Minibinder mutations against a Gemmata VRR-NUC domain protein

The target was a VRR-NUC domain protein from Gemmata, possibly one domain of a longer chain. Its site consisted mainly of β-strands and adjoining loops, with hydrophobic side chains among polar and charged ones.

Target sequence: MGARIKKTLEKEVQATCVAWLEWWGALPIRTNSGSMKIGKRFVRFNDEEGCGDVLCCLPDGGRFLSLELKKPGPDTTSSARKRKQAGHRKRVRARGGLAIVATSLDELRAGLMAAGYDIANKYELIEPVEQGSAA

Starting 66-residue minibinder: SERLRRALRKLRDILRGLQRRLRRVEENPGPGAEPAIAGLRYMIRIARSQIRQVEEAIREEERAAQ

A model of the two together, with the target as the first chain:
């Protein structure tokens, strides 16, 4: 009973952040790094060790965001993993992107606001126009 | 499986959205267009890689079911 709530919080935080980013006008993609099983294999982000949990095309010009989501409370991530994650964030920033570490939607929004984005209002939606013959 | 096919459809939708955003930025560049284009191309490569992995997983499941 209570154990179900605790285990689903991490998935719910990721889903909440993705849903908010979509509403806000961004284009998020989940990386599924090591946590998603498809058939006999895990889908991995092959280019980048330490990649964030969500990659995103931000509104207003399409700036790249790498979002790393951590559990609230004490950080139990190993030193080796922390170094890989920090390296990824450095490479994102060197490319002109934004790298945010957050434990909640509120922390994600605070990071975006600190980077100069308006978090109170949605930006112009970027919706694909699909043609029936485009497949 | 149906779960894999749903994941594939979602990934293809994401890829199309990224491609359309890339075209819009390329056609109407503004300040910051160059790093945005680079980031969009990077995300497109990731989406394509994920699509290939899901397609391969579907093929593996289909072979195992025969």
């Amino acid at each position: 009973m209570g154990a179900r709530i605790k285990k689903t919080l991490e998935k719910e935080v990721q889903a909440t952040c993705v849903a908010w980013l979509e509403w806000w006008g961004a284009l998020p993609i989940r990386t599924n790094s090591g946590s998603m099983k498809i058939g006999k294999r895990f889908v991995r982000f092959n280019d980048e060790e330490g990649c964030g949990d969500v990659l995103c095309c931000l509104p207003d010009g399409g700036r790249f965001l790498s979002l790393e989501l951590k559990k609230p409370g004490p950080d139990t991530t190993s030193s080796a993993r922390k170094r890989k994650q920090a390296g990824h964030r450095k490479r994102v920033r060197a490319r002109g992107g934004l790298a945010i570490v957050a434990t909640s939607l509120d922390e994600l929004r605070a990071g975006l606001m600190a980077a100069g984005y308006d978090i109170a209002n949605k930006y112009e939606l970027i919706e694909p126009v699909e043609q029936g013959s485009a497949a | 499986s149906e779960r894999l096919r749903r994941a594939l459809r979602k990934l293809r939708d994401i890829l199309r959205g990224l491609q359309r955003r890339l075209r819009r930025v390329e056609e109407n560049p503004g300040p910051g267009a160059e790093p945005a284009i680079a980031g969009l191309r990077y995300m497109i490569r990731i989406a394509r890689s994920q699509i290939r992995q899901v397609e391969e997983a579907i093929r593996e499941e289909e072979r195992a079911a025969q």

All structures were predicted, and each effect described here came from a calculated assessment of the interface, not from measurement. Each design was made from the template, the best design up to that point, and all mutations were in the binder.

Design 1. R21S with E56W sent computed binding sharply down. In the template, Arg21 on helix 1 lay against target Leu27 and Cys57, while Glu56 on helix 2 formed a salt bridge with target Arg41. Serine has little reach and tryptophan no negative charge, so either could have been responsible, but the variant could not be placed reliably on the target.

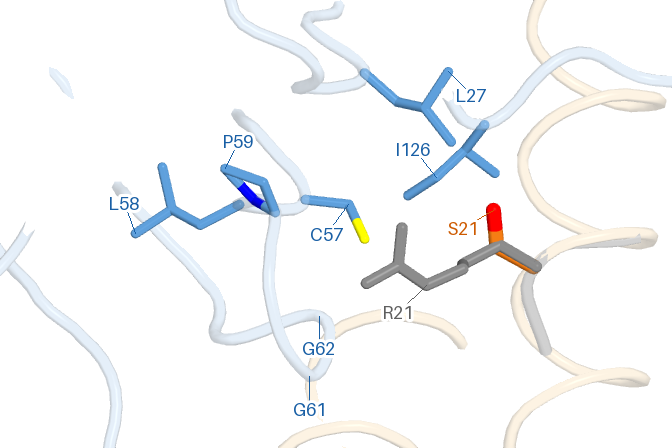
R21S overlaid on the template near target Leu27 and Cys57, with the old side chain gray, the new one orange and target residues blue. Throughout, dashed lines are the polar contacts of just the one model drawn; the discussion ignores those that don't recur across predictions.

Design 2. M43F was strongly disfavored by the calculation. Met43 on helix 2 had nestled among target Ile29, Leu55, Cys56, Cys57 and Phe64, all on strands. No dependable binding mode emerged with phenylalanine, perhaps because a rigid ring could not follow a surface that suited flexible methionine.

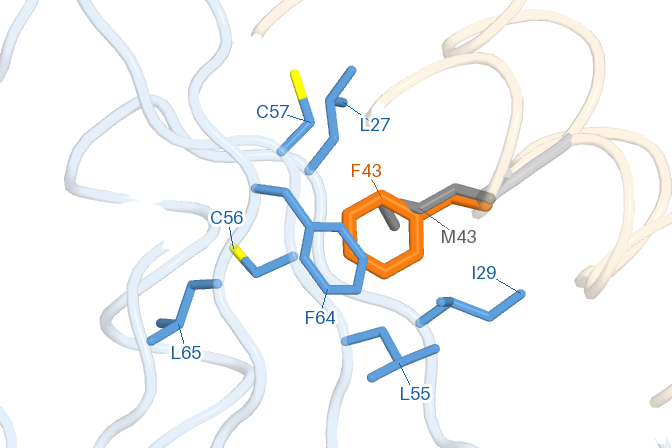
M43F overlaid on the template, with target Ile29, Leu55, Cys57 and Phe64.

Design 3. Q53A was predicted to stabilize the complex, and this design became the template. Gln53 on helix 2 had touched target Val43 and hydrogen-bonded to the Arg44 backbone, whereas alanine only grazed target Met36 and Ile38. Elsewhere, binder Tyr42 gained a hydrogen bond to target Asn46, and binder Arg24 one to the backbone of target Ile126. Losses included the salt bridge from binder Arg45 to target Asp47. The smaller side chain may have let the helices settle differently.

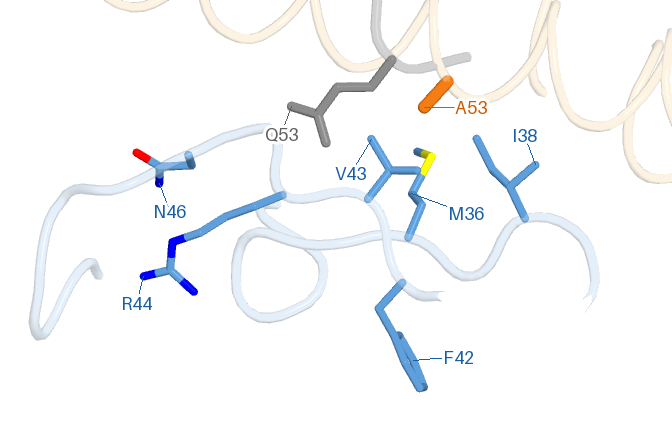
Q53A with target Met36, Ile38, Val43 and Arg44.

Design 4. With E27R and Q50F, computed binding fell steeply. Binder Glu27 had no lasting target contact, but Gln50 on helix 2 had hydrogen-bonded to the backbone of target Arg30 and rested against Met36 and Phe45. A phenylalanine side chain cannot make that bond, so Q50F seemed the likelier cause, although it was not isolated and the new geometry was uncertain.

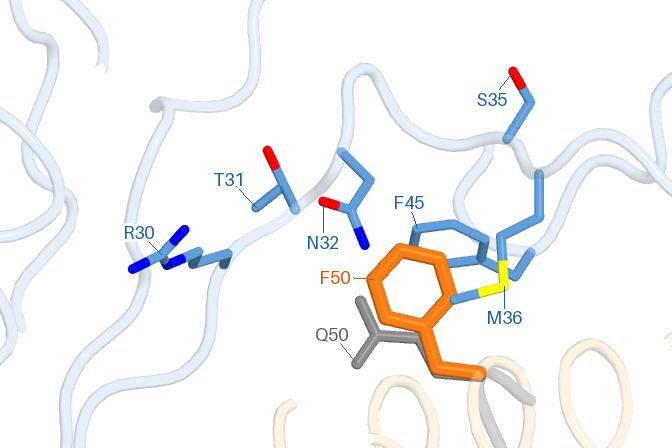
Q50F overlaid on the template, with target Arg30, Met36 and Phe45.

Design 5. R21L was predicted to destabilize the complex severely. In this template, Arg21 lay along target Leu27, Cys57 and Ile126, hydrogen-bonded to the Leu58 backbone and paired with Glu127. Leucine could supply neither polar interaction, but without a trustworthy model of the complex, the cause remained open.

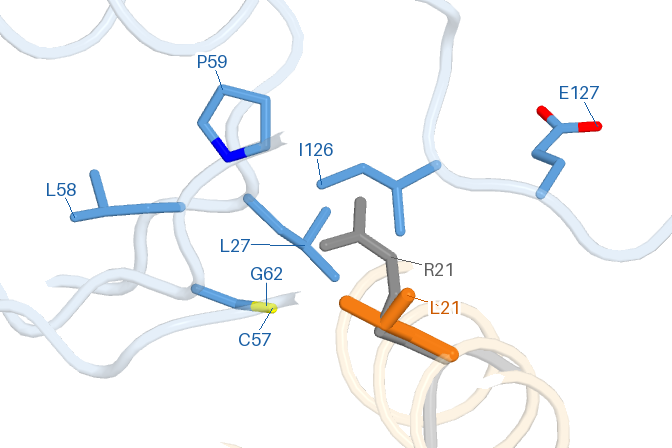
R21L with target Leu27, Cys57, Leu58, Ile126 and Glu127.

Design 6. G17Y plus M43V was heavily disfavored. Gly17 on helix 1 had just brushed target Leu27 and Glu127, where tyrosine may have lacked room, and valine probably could not span the hydrophobic patch under binder Met43. The binder's position was unresolved, and this design could not separate the two effects.

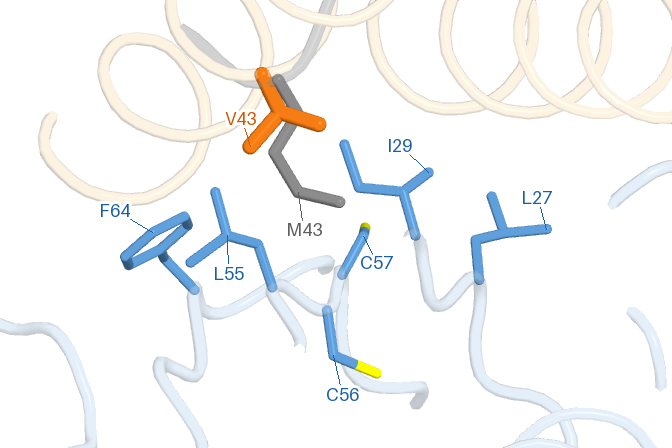
M43V overlaid on the template, with target Ile29, Leu55 and Phe64.

Design 7. I46M and A53D together lowered computed binding greatly. On helix 2, Ile46 had contacted target Ile29, Phe45 and Asn46, and Ala53 sat near target Met36 and Ile38. A reshaped contact at 46 or a charge beside nonpolar groups at 53 might have been the cause, but no clear arrangement was predicted.

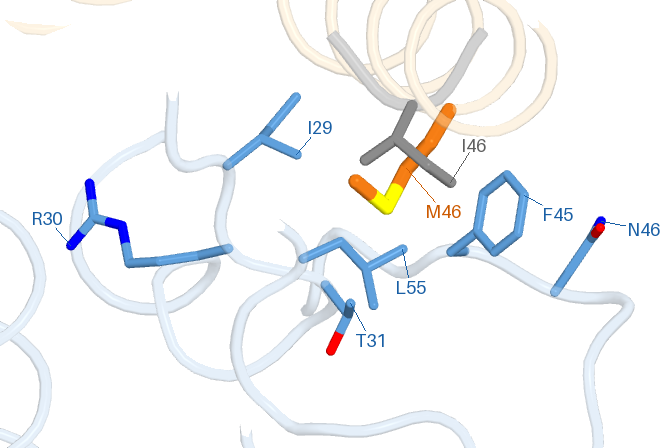
I46M with target Ile29, Phe45 and Asn46.

Design 8. A53M brought computed binding down. Methionine reached target Met36, Ile38, Val43 and Phe45, much more than alanine had, but binder Ile46 lost target Ile29 and binder Gln50 lost target Met36. Extra bulk here apparently came at the expense of neighboring contacts.

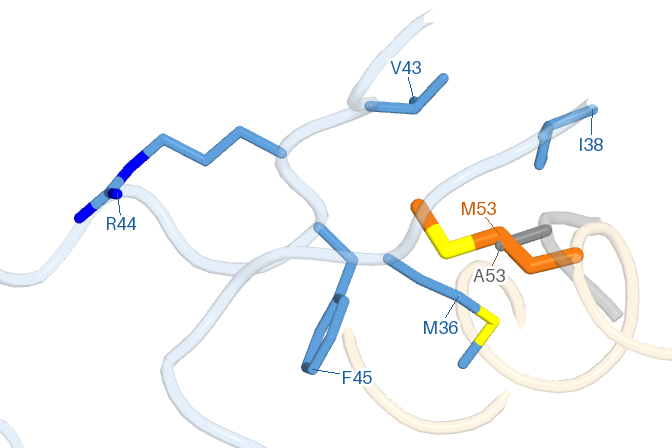
A53M with target Met36, Ile38, Val43 and Phe45.

Design 9. M43V alone was predicted to destabilize the complex greatly. Shortening the side chain that had covered the target's Ile29, Leu55 and Phe64 patch left no reliable binding mode. Since phenylalanine had fared similarly, the site seemed to need methionine's length and flexibility as well as its hydrophobicity.

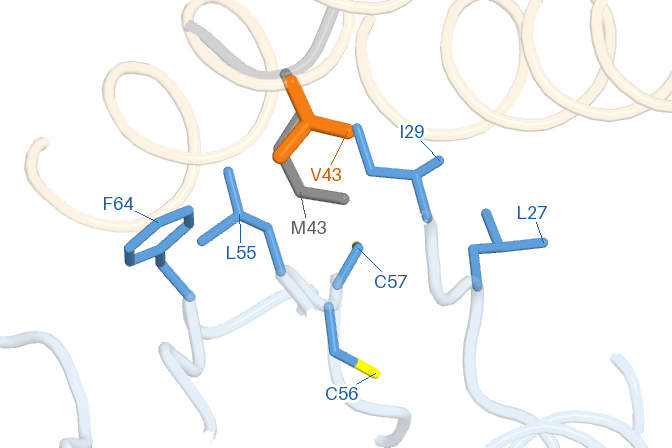
M43V overlaid on the template, with target Leu55, Cys56, Cys57 and Phe64.

Design 10. G17F caused a large drop in computed binding. Glycine had made only glancing contact with target Leu27 and Glu127, and the variant's placement was doubtful. As with tyrosine in design 6, an aromatic ring may have kept helix 1 from approaching the target.

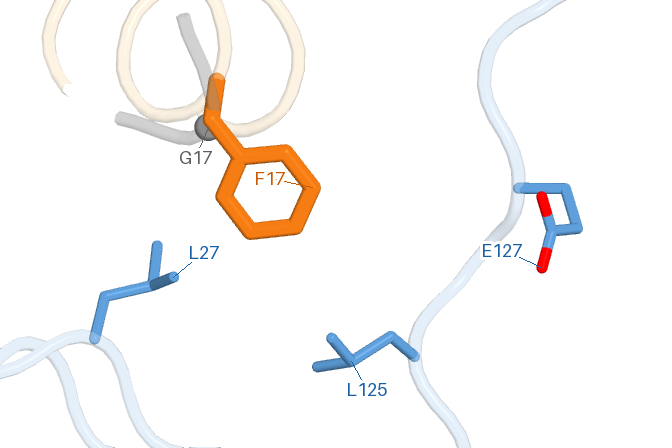
G17F with target Leu27, Leu125 and Glu127.

Design 11. R21I left computed binding essentially unchanged, and the template was kept. Isoleucine preserved the packing against target Leu27, Cys57 and Ile126 without arginine's hydrogen bond or salt bridge, suggesting that those bonds were dispensable. The contacts did not explain why leucine had fared so much worse than its isomer.

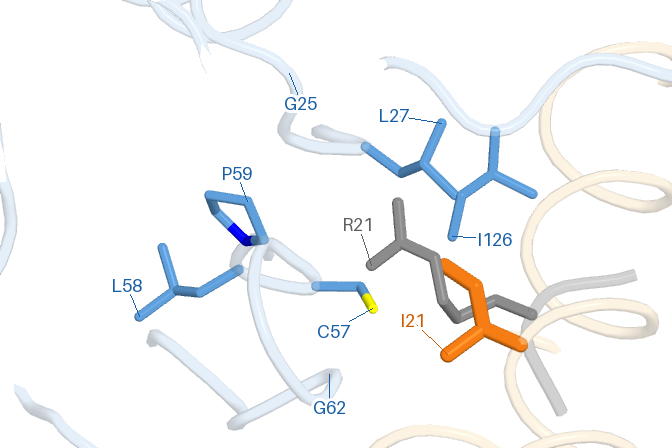
R21I with target Leu27, Cys57 and Ile126.

Design 12. The calculation strongly disfavored I14Y. Ile14 on helix 1 had made a compact aliphatic contact with target Ile29. Tyrosine was perhaps too large or too polar for that spot, though the predicted complex was too uncertain to tell.

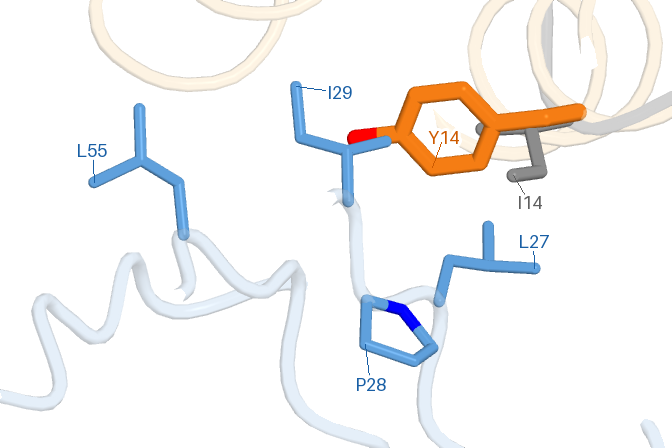
I14Y overlaid on the template, with target Leu27, Pro28 and Ile29.

Design 13. Y42M was predicted to destabilize the complex. Tyr42 on helix 2 had both hydrogen-bonded to target Asn46 and leaned on Leu55 and Phe64, while methionine touched target Glu48 instead. A ring with a polar tip appeared better suited to this border between hydrophobic strands and a polar loop.

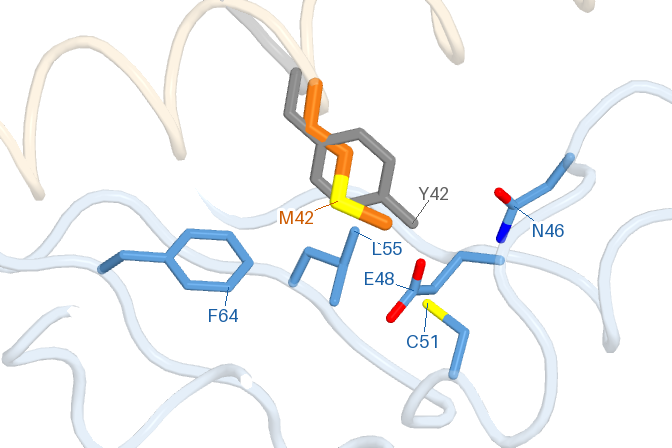
Y42M with target Asn46, Glu48, Leu55 and Phe64.

Design 14. After K10V and A36I, computed binding went down. Lys10 on helix 1 had formed a salt bridge with target Glu22, and valine found no steady partner. On helix 2, Ile36 pressed against target Gly61 and Gly62, which alanine had only skimmed, while binder Ile46 lost target Ile29. Either the missing charge pair or the added bulk could have mattered.

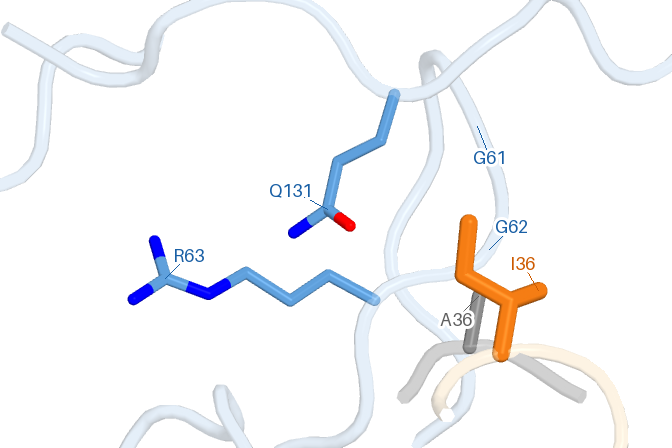
A36I with target Gly61, Gly62 and Arg63.

Design 15. E60D was about neutral in the calculation and was not carried forward. Glu60, late in helix 2, had lightly touched target Ile38, and aspartate formed a salt bridge with target Arg41. Binder Val54 gained target Ile38, but binder Arg21 and Gln50 lost packing against target Ile126 and Met36, respectively. The changes may have offset one another.

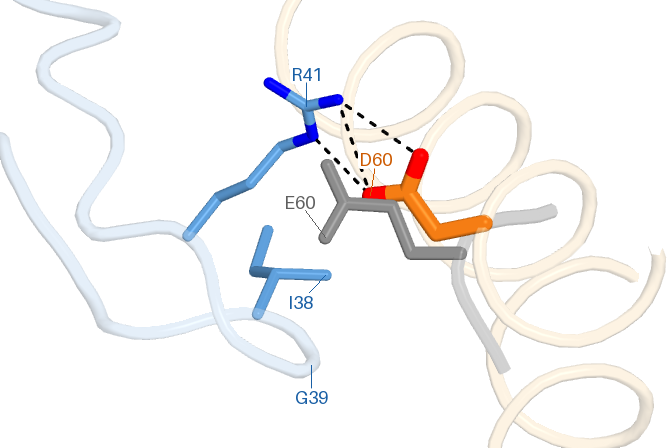
E60D with target Ile38, Gly39 and Arg41.

Design 16. L40M raised computed binding and entered the template. Like leucine, Met40 on helix 2 rested on target Cys57. Elsewhere, binder Arg21 gained hydrogen bonds to the backbone of target Gly25 and Cys57, while binder Ile46 lost target Ile29. The unbranched side chain may have helped indirectly, by letting Arg21 approach the target backbone.

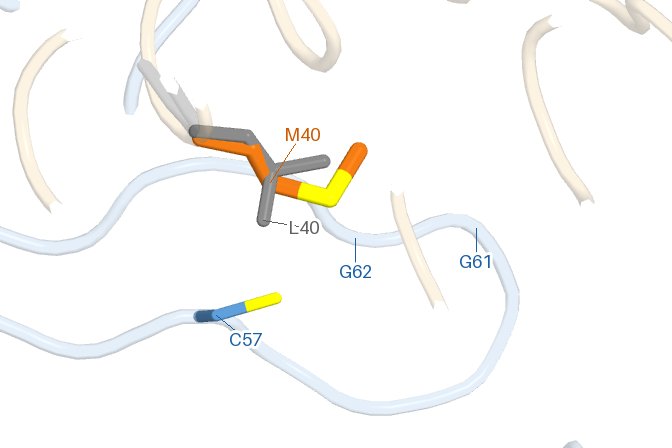
L40M with target Cys57, Gly61 and Gly62.

Design 17. R24N with Q50K was favored by the calculation, and both were retained. Arg24 on helix 1 had touched target Ile126, whereas asparagine had no persistent contact. Lys50 kept glutamine's bond to the target Arg30 backbone and its contact with Phe45, and exchanged packing on target Met36 for a hydrogen bond to Asn32. Binder Glu60 lost its bonds to target Gly39 and Arg41. A longer hydrogen-bond donor plausibly suited position 50, but neither mutation was tested alone.

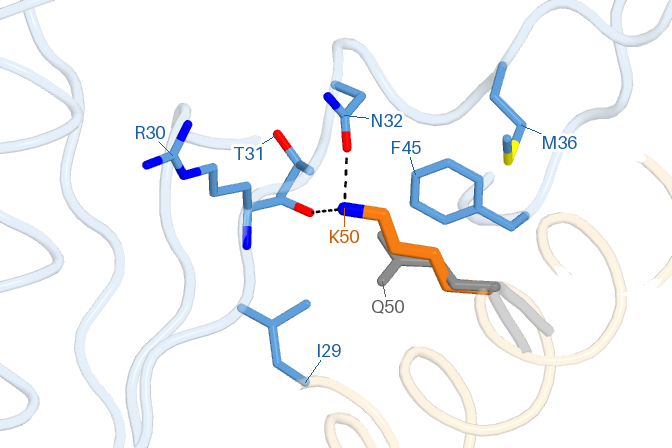
Q50K with target Arg30, Asn32, Met36 and Phe45.

Design 17 was the best overall. It carried R24N, L40M, Q50K and Q53A, and its computed binding was far above that of the start, with a confidently predicted interface.

Final sequence: SERLRRALRKLRDILRGLQRRLRNVEENPGPGAEPAIAGMRYMIRIARSKIRAVEEAIREEERAAQ

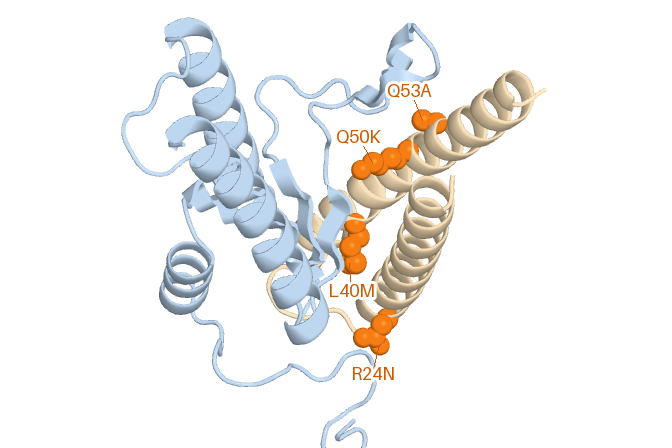
The final complex, with the target pale blue, the binder pale orange and side chains that differ from the start as orange spheres.

Overall, the predictions favored closely fitted hydrophobic side chains over the target's strands: binder Met43 on the patch around target Ile29, Leu55 and Phe64, Met40 on target Cys57, and Ile14 and Leu18 on target Ile29 and Leu27, respectively. Position 21 accepted arginine or isoleucine. Further along helix 2, Ile46 and Ser49 met target Phe45, while Ala53, Val54 and Ala57 covered target Met36 and Ile38.

Around this core, the favored design joined binder Tyr42 to target Asn46 and a hydrogen-bond donor at 50 to the target Arg30 backbone. Binder Lys10 and Glu56 paired with target Glu22 and Arg41, though neither was mutated alone. The predictions argued against aromatic rings at 14, 17 and 43, valine at 43, leucine at 21, methionine at 42 and long side chains at 53, where more contact did not mean better computed binding.